# Nanobody substitutions against an RHS repeat domain-containing protein from *Snodgrassella alvi*

Target sequence: MVHTRIDAAGRKLGFNYDAYGRLNTLINENGEHYQFQYDAADRLIEQTDLDGRKQQLSYDALNNVSAVHFAAVTTP

Starting nanobody, numbered sequentially rather than by an antibody scheme: QVQLVESGGGLVQAGGSLRLSCAASGSISNAFQVGWYRQAPGKQRELVAAIHIYGIIDYADSVKGRFTLSRDNAKNTVYLQMNSLKPEDTAVYYCNVLRYGSYWGQGTQVTVSS

Here is the predicted structure of the unmutated complex.
């Protein structure tokens, strides 16, 4: 379910949470999205930025982010 | 990469107040989400309050008007002021920061007795 708020500057912002209460989508006033995906251990594994670019995060054995990979938006 | 340390939990009578603090080892400005979750025994973790980008704050309906979330970016600390506490607020409270990773504190116990 998307929650919508209006900030002090009048911007309409949308928020959506997954079934586990984690933020999965932010929607700006232009309808553009950040998206967030998590693994079963609540670690962020992928972030989609407003331009559709994806950042993929890898973790070491101590659960520290060991790498951030930037994936291009791919379309046929 | 970001370590979070919660403090301020404890035992309090119903109707009382507590202030939780979450100190971060790094910057929390520009985080997509900074806030608090709670989990009572045998229940699913739930969002209590969060600051999102642009400074927008979202509260769970069950705490609106009683809890106030605030942030001190110079100290990399987020606070949860909890007033008019009820036994139903009893839970472990966890700090969460979403910024190129999702980071969680160890949790602090809040117990509200009648």
């Amino acid at each position: 379910m998307v929650h919508t708020r209006i900030d002090a500057a009048g911007r309409k912002l949308g928020f959506n949470y997954d079934a586990y209460g984690r933020l999965n989508t932010l929607i700006n006033e232009n309808g553009e999205h950040y998206q967030f995906q998590y693994d079963a251990a609540d670690r962020l594994i992928e972030q989609t930025d407003l331009d559709g670019r994806k950042q993929q995060l890898s973790y070491d054995a101590l659960n520290n982010v060991s790498a951030v990979h930037f994936a291009a938006v791919t379309t046929p | 990469q970001v370590q979070l340390v919660e403090s301020g939990g404890g035992l309090v009578q119903a109707g009382g107040s507590l202030r939780l603090s979450c100190a971060a080892s790094g910057s929390i400005s520009n985080a997509f989400q900074v806030g608090w979750y709670r989990q009572a025994p045998g229940k699913q973790r739930e969002l209590v309050a969060a600051i999102h980008i642009y400074g927008i704050i979202d509260y769970a309906d069950s705490v609106k008007g009683r809890f106030t979330l605030s942030r001190d970016n110079a100290k990399n600390t987020v606070y949860l002021q909890m007033n008019s506490l009820k036994p139903e607020d009893t839970a472990v409270y966890y700090c969460n920061v979403l910024r190129y990773g999702s980071y969680w504190g160890q949790g602090t116990q809040v117990t509200v007795s009648s």

Every structure and outcome described here is a computed prediction, and none rests on a binding measurement.

## 1. D58E

The CDR2 substitution D58E is computed to be unfavorable relative to the starting design. The binder's D58 hydrogen-bonds to target Y17, whereas the glutamate mutant cannot be placed reliably on the target. Since the charge is unchanged, the extra methylene may carry the carboxylate past its partner. The starting design remains the running best.

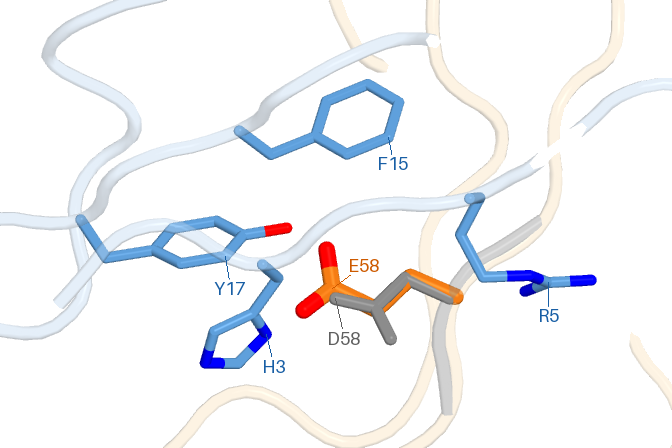
D58E, overlaid on the earlier pose, with the old side chain in gray, the new one in orange and target H3, R5, F15 and Y17 in blue. Each close-up shows one of several predicted models, with close polar atoms joined by dashes; the discussion ignores those that don't recur across predictions.

## 2. F32S + Q33I + Y100K

Together, F32S + Q33I + Y100K are computed to be strongly unfavorable. In CDR1 of the running best, F32 rests against target L26, Y34, F36 and Q47, and Q33 against target L23; in CDR3, Y100 meets target Q55. The mutant has no dependable pose. Removing a ring from a largely aromatic patch is a plausible cause, but the three effects cannot be separated.

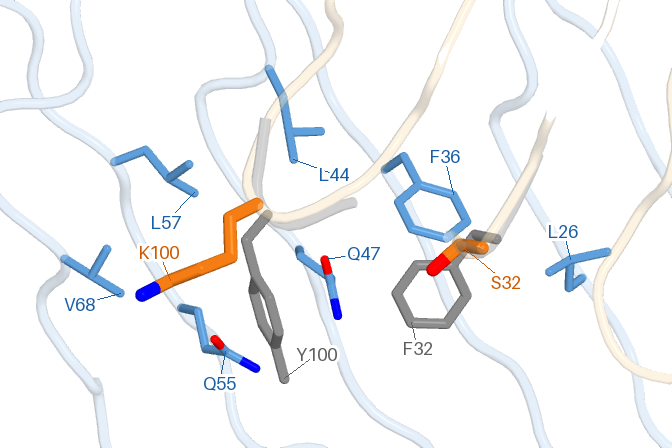
F32S and Y100K on the earlier pose, with target residues including L26, F36, Q47 and Q55.

## 3. F32A + I56D + L98P

For F32A + I56D + L98P, the computed effect is markedly unfavorable, and the binding mode becomes uncertain. Besides truncating F32, the mutant puts a carboxylate in CDR2 where I56 lies against target R5, D7, L13 and F15. Proline replaces the CDR3 leucine that covers target L23, F36 and L44. Any of these could disrupt nonpolar packing.

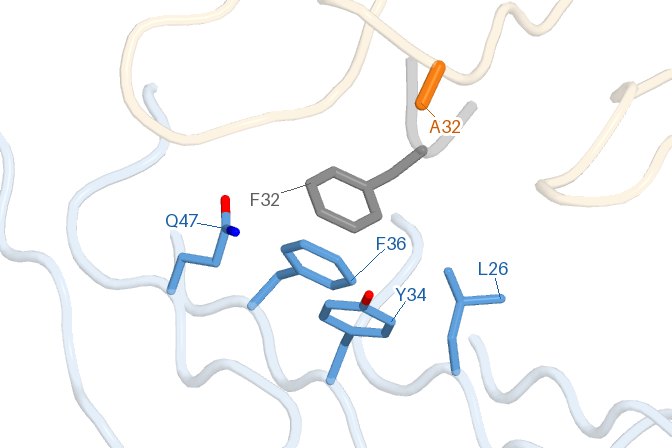
F32A on the earlier pose, beside target L26, Y34, F36 and Q47.

## 4. I57V + G101D + S102T

The combination I57V + G101D + S102T is computed to be unfavorable. The binder's I57, in CDR2, has no consistent target contact. In CDR3, G101 grazes target L44, L57 and Y59, and S102 sits against target L44. Aspartate may be poorly accommodated beside those leucines, though without a reliable pose this remains conjecture.

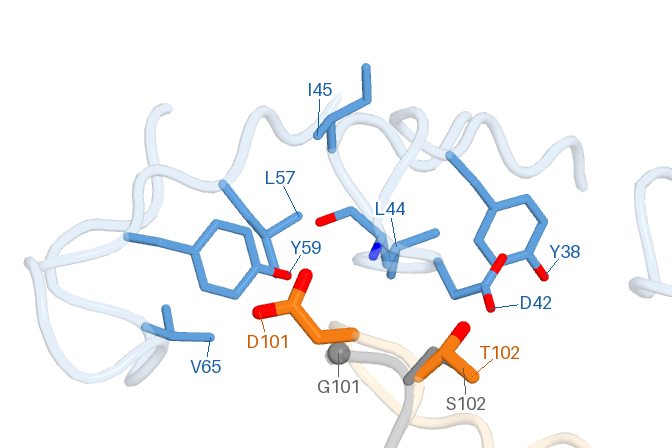
S102T and G101D on the earlier pose, with target residues including Y38, L44, L57 and Y59.

## 5. I56V + Y100L + Y103W

The mutant I56V + Y100L + Y103W is computed to be favorable and becomes the running best. In CDR3, Y103 only brushes target V65, whereas W103 packs against both V65 and Y59, suggesting that the larger indole reaches more nonpolar surface.

The other substitutions give up contact. V56 retains target R5, D7 and F15 but loses L13, and L100 trades packing on target Q55 for a light touch on L57 and V65. The binder's I53 also loosens from target L26. Tryptophan is the likeliest contributor, although this mutant does not isolate it.

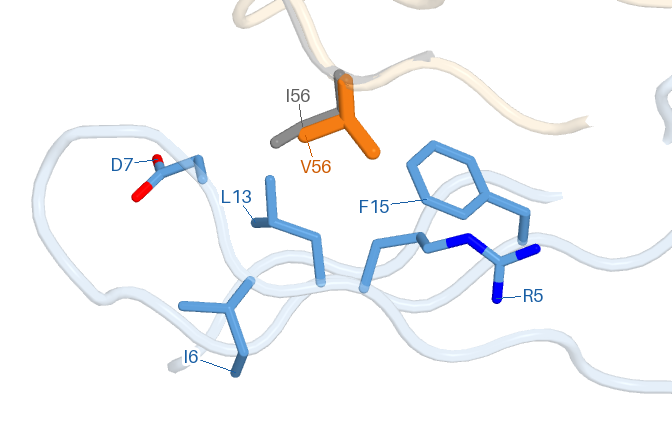
I56V among target R5, I6, D7, L13 and F15.

## 6. H52Y + D58E + W103Q

Against the new running best, H52Y + D58E + W103Q is computed to be highly unfavorable and yields no trustworthy pose. H52, in CDR2, packs against target F15 and L23 and hydrogen-bonds to Y17. D58 now forms a salt bridge with target R5 and hydrogen bonds with H3 and Y17. The mutant alters both partners of Y17 while removing the indole from target Y59 and V65, so several losses may add up.

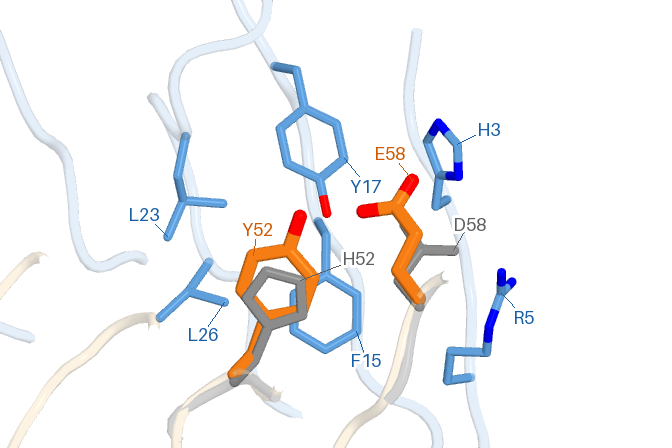
H52Y and D58E on the earlier pose, with target H3, R5, F15, Y17, L23 and L26.

## 7. F32G + H52L + L98W

A strongly unfavorable effect is computed for F32G + H52L + L98W. Glycine leaves no side chain to cover target Y34 and F36, leucine cannot reproduce the hydrogen bond from H52 to target Y17, and tryptophan may crowd the site L98 fills among target L23, F36 and L44. These explanations are tentative, because the model finds no convincing complex.

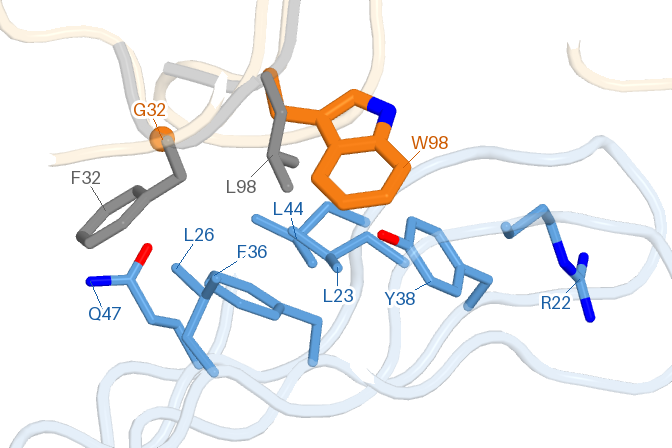
L98W and F32G on the earlier pose, with target residues including L23, L26, F36 and L44.

## 8. I53R

I53R, in CDR2, is computed to be favorable and is carried forward. The isoleucine makes only marginal contact with target L26, while arginine hydrogen-bonds to target Y34. A long side chain with a donor at its tip appears to reach a partner unavailable to isoleucine. Packing is also gained elsewhere: binder Q1 on target V65, V56 on target L13, and D58 on target F15.

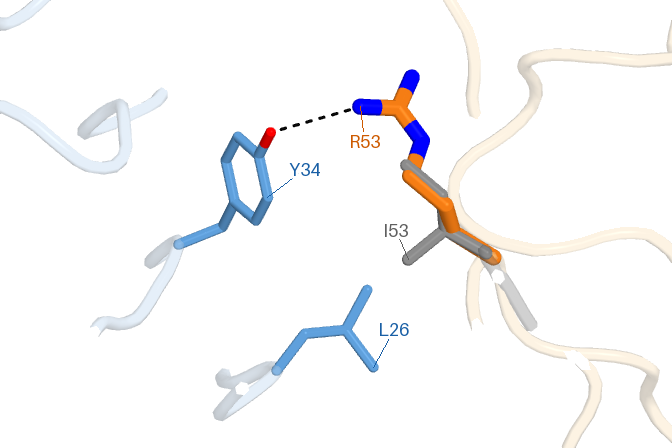
I53R beside target L26 and Y34.

## 9. W103Y

The reversion W103Y is computed to be unfavorable, so tryptophan stays. W103 packs against target V65 in the running best, but tyrosine scarcely reaches it. This single substitution shows that the indole contributes in its own right, probably through its broader nonpolar face.

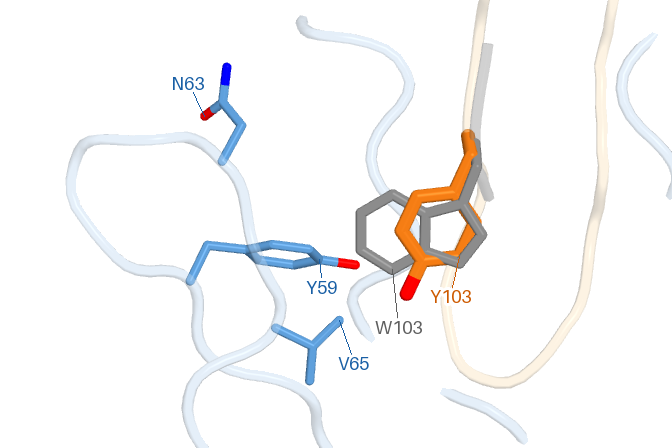
W103Y near target Y59, N63 and V65.

## 10. Y54H + L100M

The pair Y54H + L100M is computed to be favorable, and both substitutions enter the running best. In CDR2, Y54 packs against target L13. Histidine keeps that contact, adds target L26 and hydrogen-bonds to the backbone of target G14. Its compact ring seems suited to lying between the leucines while presenting a nitrogen to the strand.

M100 skims target Q55 and V68 in addition to the L57 and V65 that leucine touches. The contacts point toward histidine as the main contributor, but the two effects are not separated.

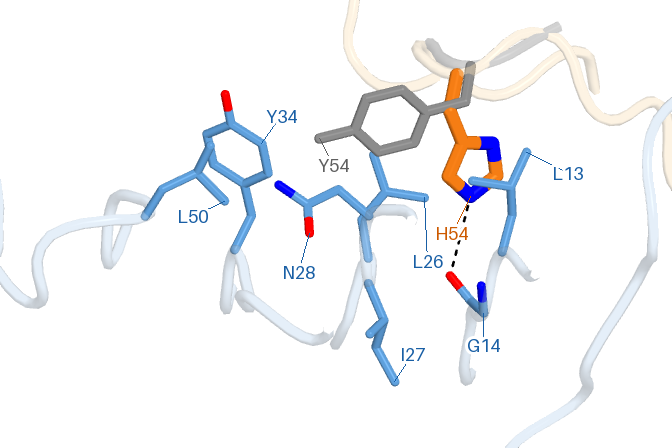
Y54H with target residues including L13, G14 and L26.

## 11. F32Y + D58L

Introducing F32Y + D58L is computed to be very unfavorable. Y32 retains the packing on target Y34 and F36 but loses Q47. L58 lies against target H3 and F15, without the aspartate's salt bridge to R5 or hydrogen bond to Y17.

The backbone of binder I57 gains a hydrogen bond to target R5, while R53 loses its bond to target Y34 and S102 its packing on target Y38. Nonpolar contact at position 58 seems a poor substitute for the carboxylate, although the added hydroxyl at position 32 may share responsibility.

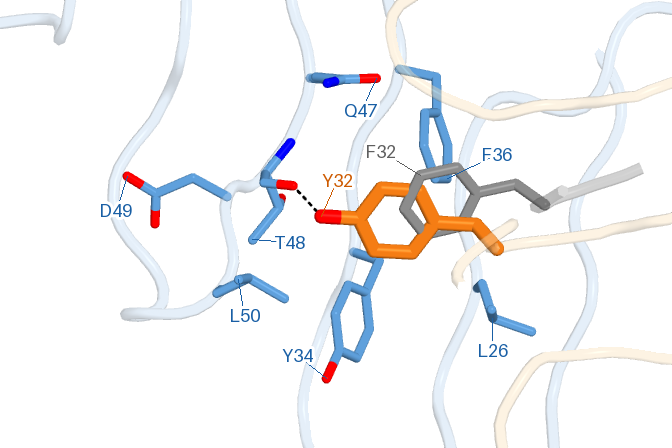
F32Y with target residues including L26, Y34, F36 and Q47.

## 12. R53Y + D58S + S102T

With R53Y + D58S + S102T, the computed outcome is sharply unfavorable. Y53 exchanges the hydrogen bond to target Y34 for packing on L13 and L26, and S58 makes only glancing contact with target R5, F15 and Y17. T102 extends its packing from target Y38 to R43 and L44.

Elsewhere, H52 loses target L23 and L26, while F32 gains target L26, framework Q44 gains target Y20, and H54 hydrogen-bonds to target R11. These additions apparently fail to offset the lost polar interactions and the loosening of H52.

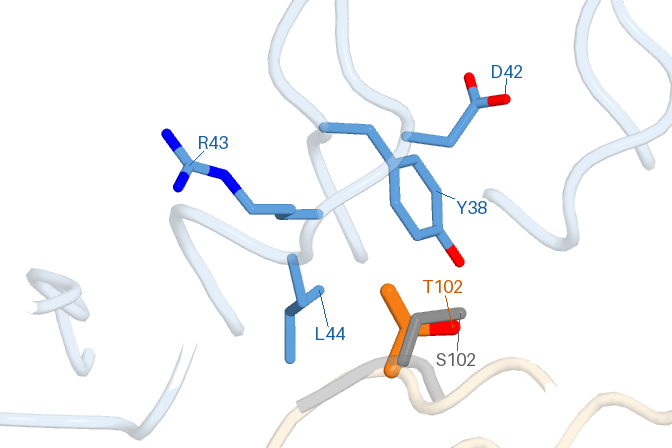
S102T beside target Y38, D42, R43 and L44.

## 13. Q33I + H54M

Q33I + H54M is computed to be strongly unfavorable, and the pose is no longer well defined. Isoleucine introduces a β-branch where Q33 meets target L23. Methionine could in principle pack against target L13 and L26, but it cannot replace the histidine's hydrogen bond to the target G14 backbone. Either substitution may account for the result.

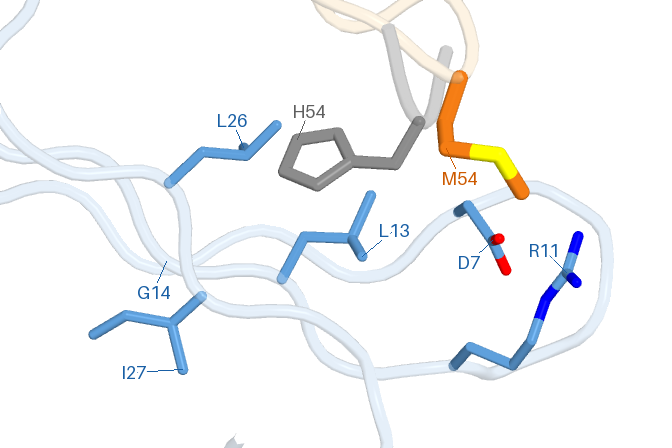
H54M with target residues including L13, G14 and L26.

## 14. H52Y + R53P + H54L

The adjacent substitutions H52Y + R53P + H54L are computed to be heavily unfavorable. In the running best, these CDR2 residues hydrogen-bond to target Y17, Y34 and G14, respectively, and H52 also packs among target F15, Y17, L23 and L26. The mutant lacks a credible pose, perhaps because it changes all these bonding groups while proline constrains the loop.

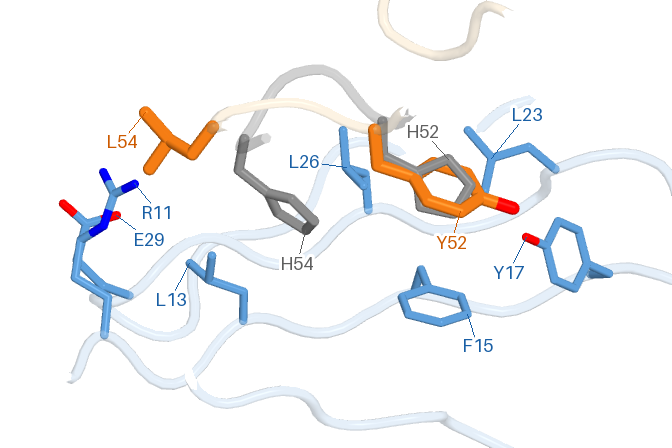
H52Y and H54L on the earlier pose, with target residues including L13, F15, Y17, L23 and L26.

## 15. S102P

On its own, S102P is computed to be strongly unfavorable. Serine rests against target Y38, and with proline the complex cannot be modelled with confidence. So modest a contact hardly explains the size of the effect. Proline lacks an amide hydrogen and restricts the backbone, so it may distort CDR3 next to W103.

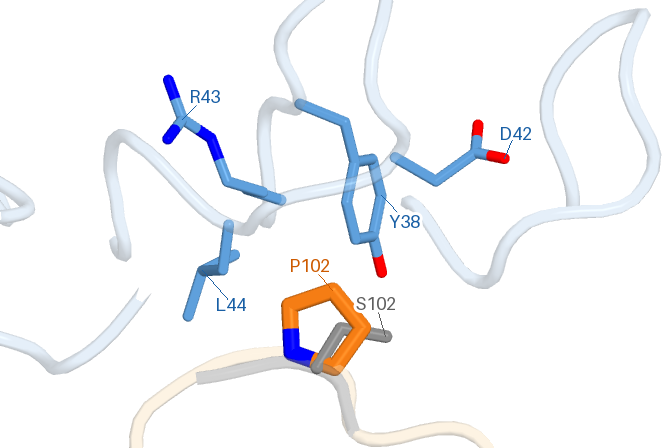
S102P on the earlier pose, beside target Y38, D42, R43 and L44.

## 16. H54A

For H54A, the computed effect is large and unfavorable. Alanine retains only a slight touch on target L13, losing target L26 and the hydrogen bond to the G14 backbone. The pose shifts, and V56 also parts from target L13. Histidine thus appears to hold this part of CDR2 in place, although truncation cannot distinguish the value of its packing from that of its hydrogen bond.

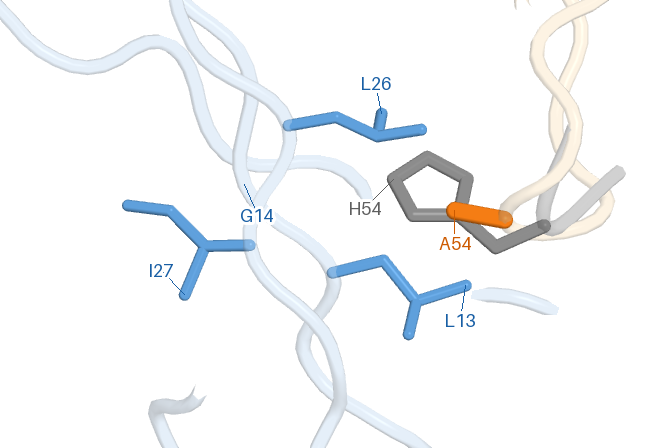
H54A with target L13, G14, L26 and I27.

## 17. F32L + H52F + L98A

The mutant F32L + H52F + L98A is computed to be decidedly unfavorable, and its placement is uncertain. Leucine removes the aromatic face from target Y34 and F36, phenylalanine cannot hydrogen-bond to target Y17, and alanine is probably too short to cover target L23, F36 and L44. Nonpolar character alone seems insufficient across these positions, though their individual effects are unresolved.

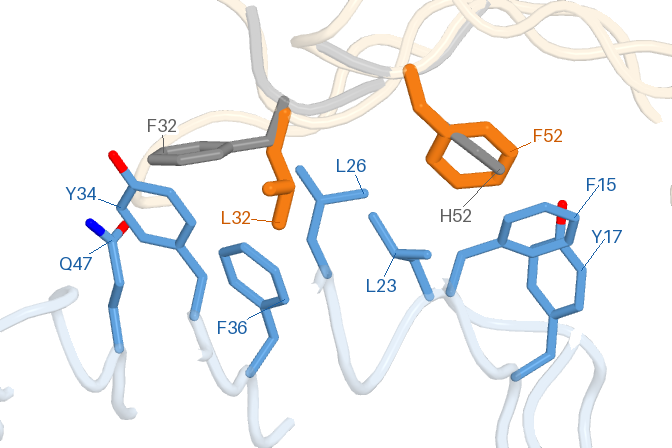
F32L and H52F on the earlier pose, with target residues including F15, Y17, Y34 and F36.

## The best design and the target's preferences

The best design is mutant 10, which differs from the start by I53R + Y54H + I56V + Y100M + Y103W. It is computed to be far more favorable than the starting nanobody, and its interface is predicted with confidence.

Final sequence: QVQLVESGGGLVQAGGSLRLSCAASGSISNAFQVGWYRQAPGKQRELVAAIHRHGVIDYADSVKGRFTLSRDNAKNTVYLQMNSLKPEDTAVYYCNVLRMGSWWGQGTQVTVSS

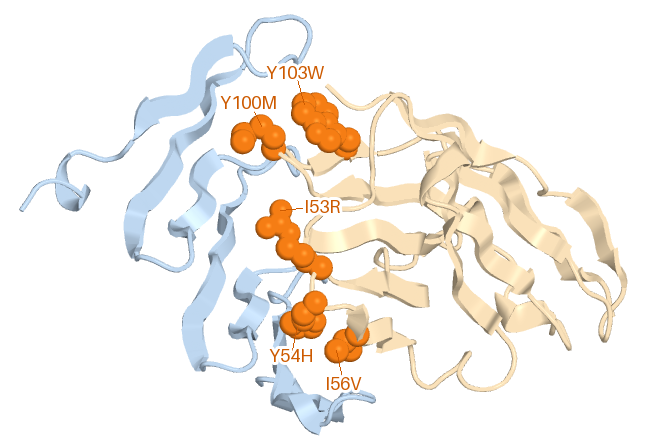
The final complex, with the target in pale blue, the binder in pale orange and the side chains that differ from the start as orange spheres.

The predictions favor a CDR2 that combines packing on the target's strands with well-placed polar groups. Single substitutions support a long donor, R53, for target Y34; a compact polar ring, H54, for target L13, L26 and the G14 backbone; and a short carboxylate, D58, for target R5 and Y17. In CDR3 they support a broad aromatic residue, W103, against target V65.

The models also favor keeping F32 on target Y34 and F36, Q33 on target L23, H52 beside target F15 and Y17, and L98 among target L23, F36 and L44, although these were changed only in combination. V56 and M100 are compatible with the interface but have no demonstrated benefit of their own. In the framework, Q1 and Y37 hydrogen-bond to the backbones of target V65 and G21, R45 pairs with target D42, and L47 packs against target Y17. Binder K64 lies near target R5, a possible repulsion that remains untested.

The predictions argue against lengthening or neutralizing D58, truncating H54, shrinking W103, placing proline at position 102, and trading the hydrogen bonds of CDR2 for nonpolar contact alone.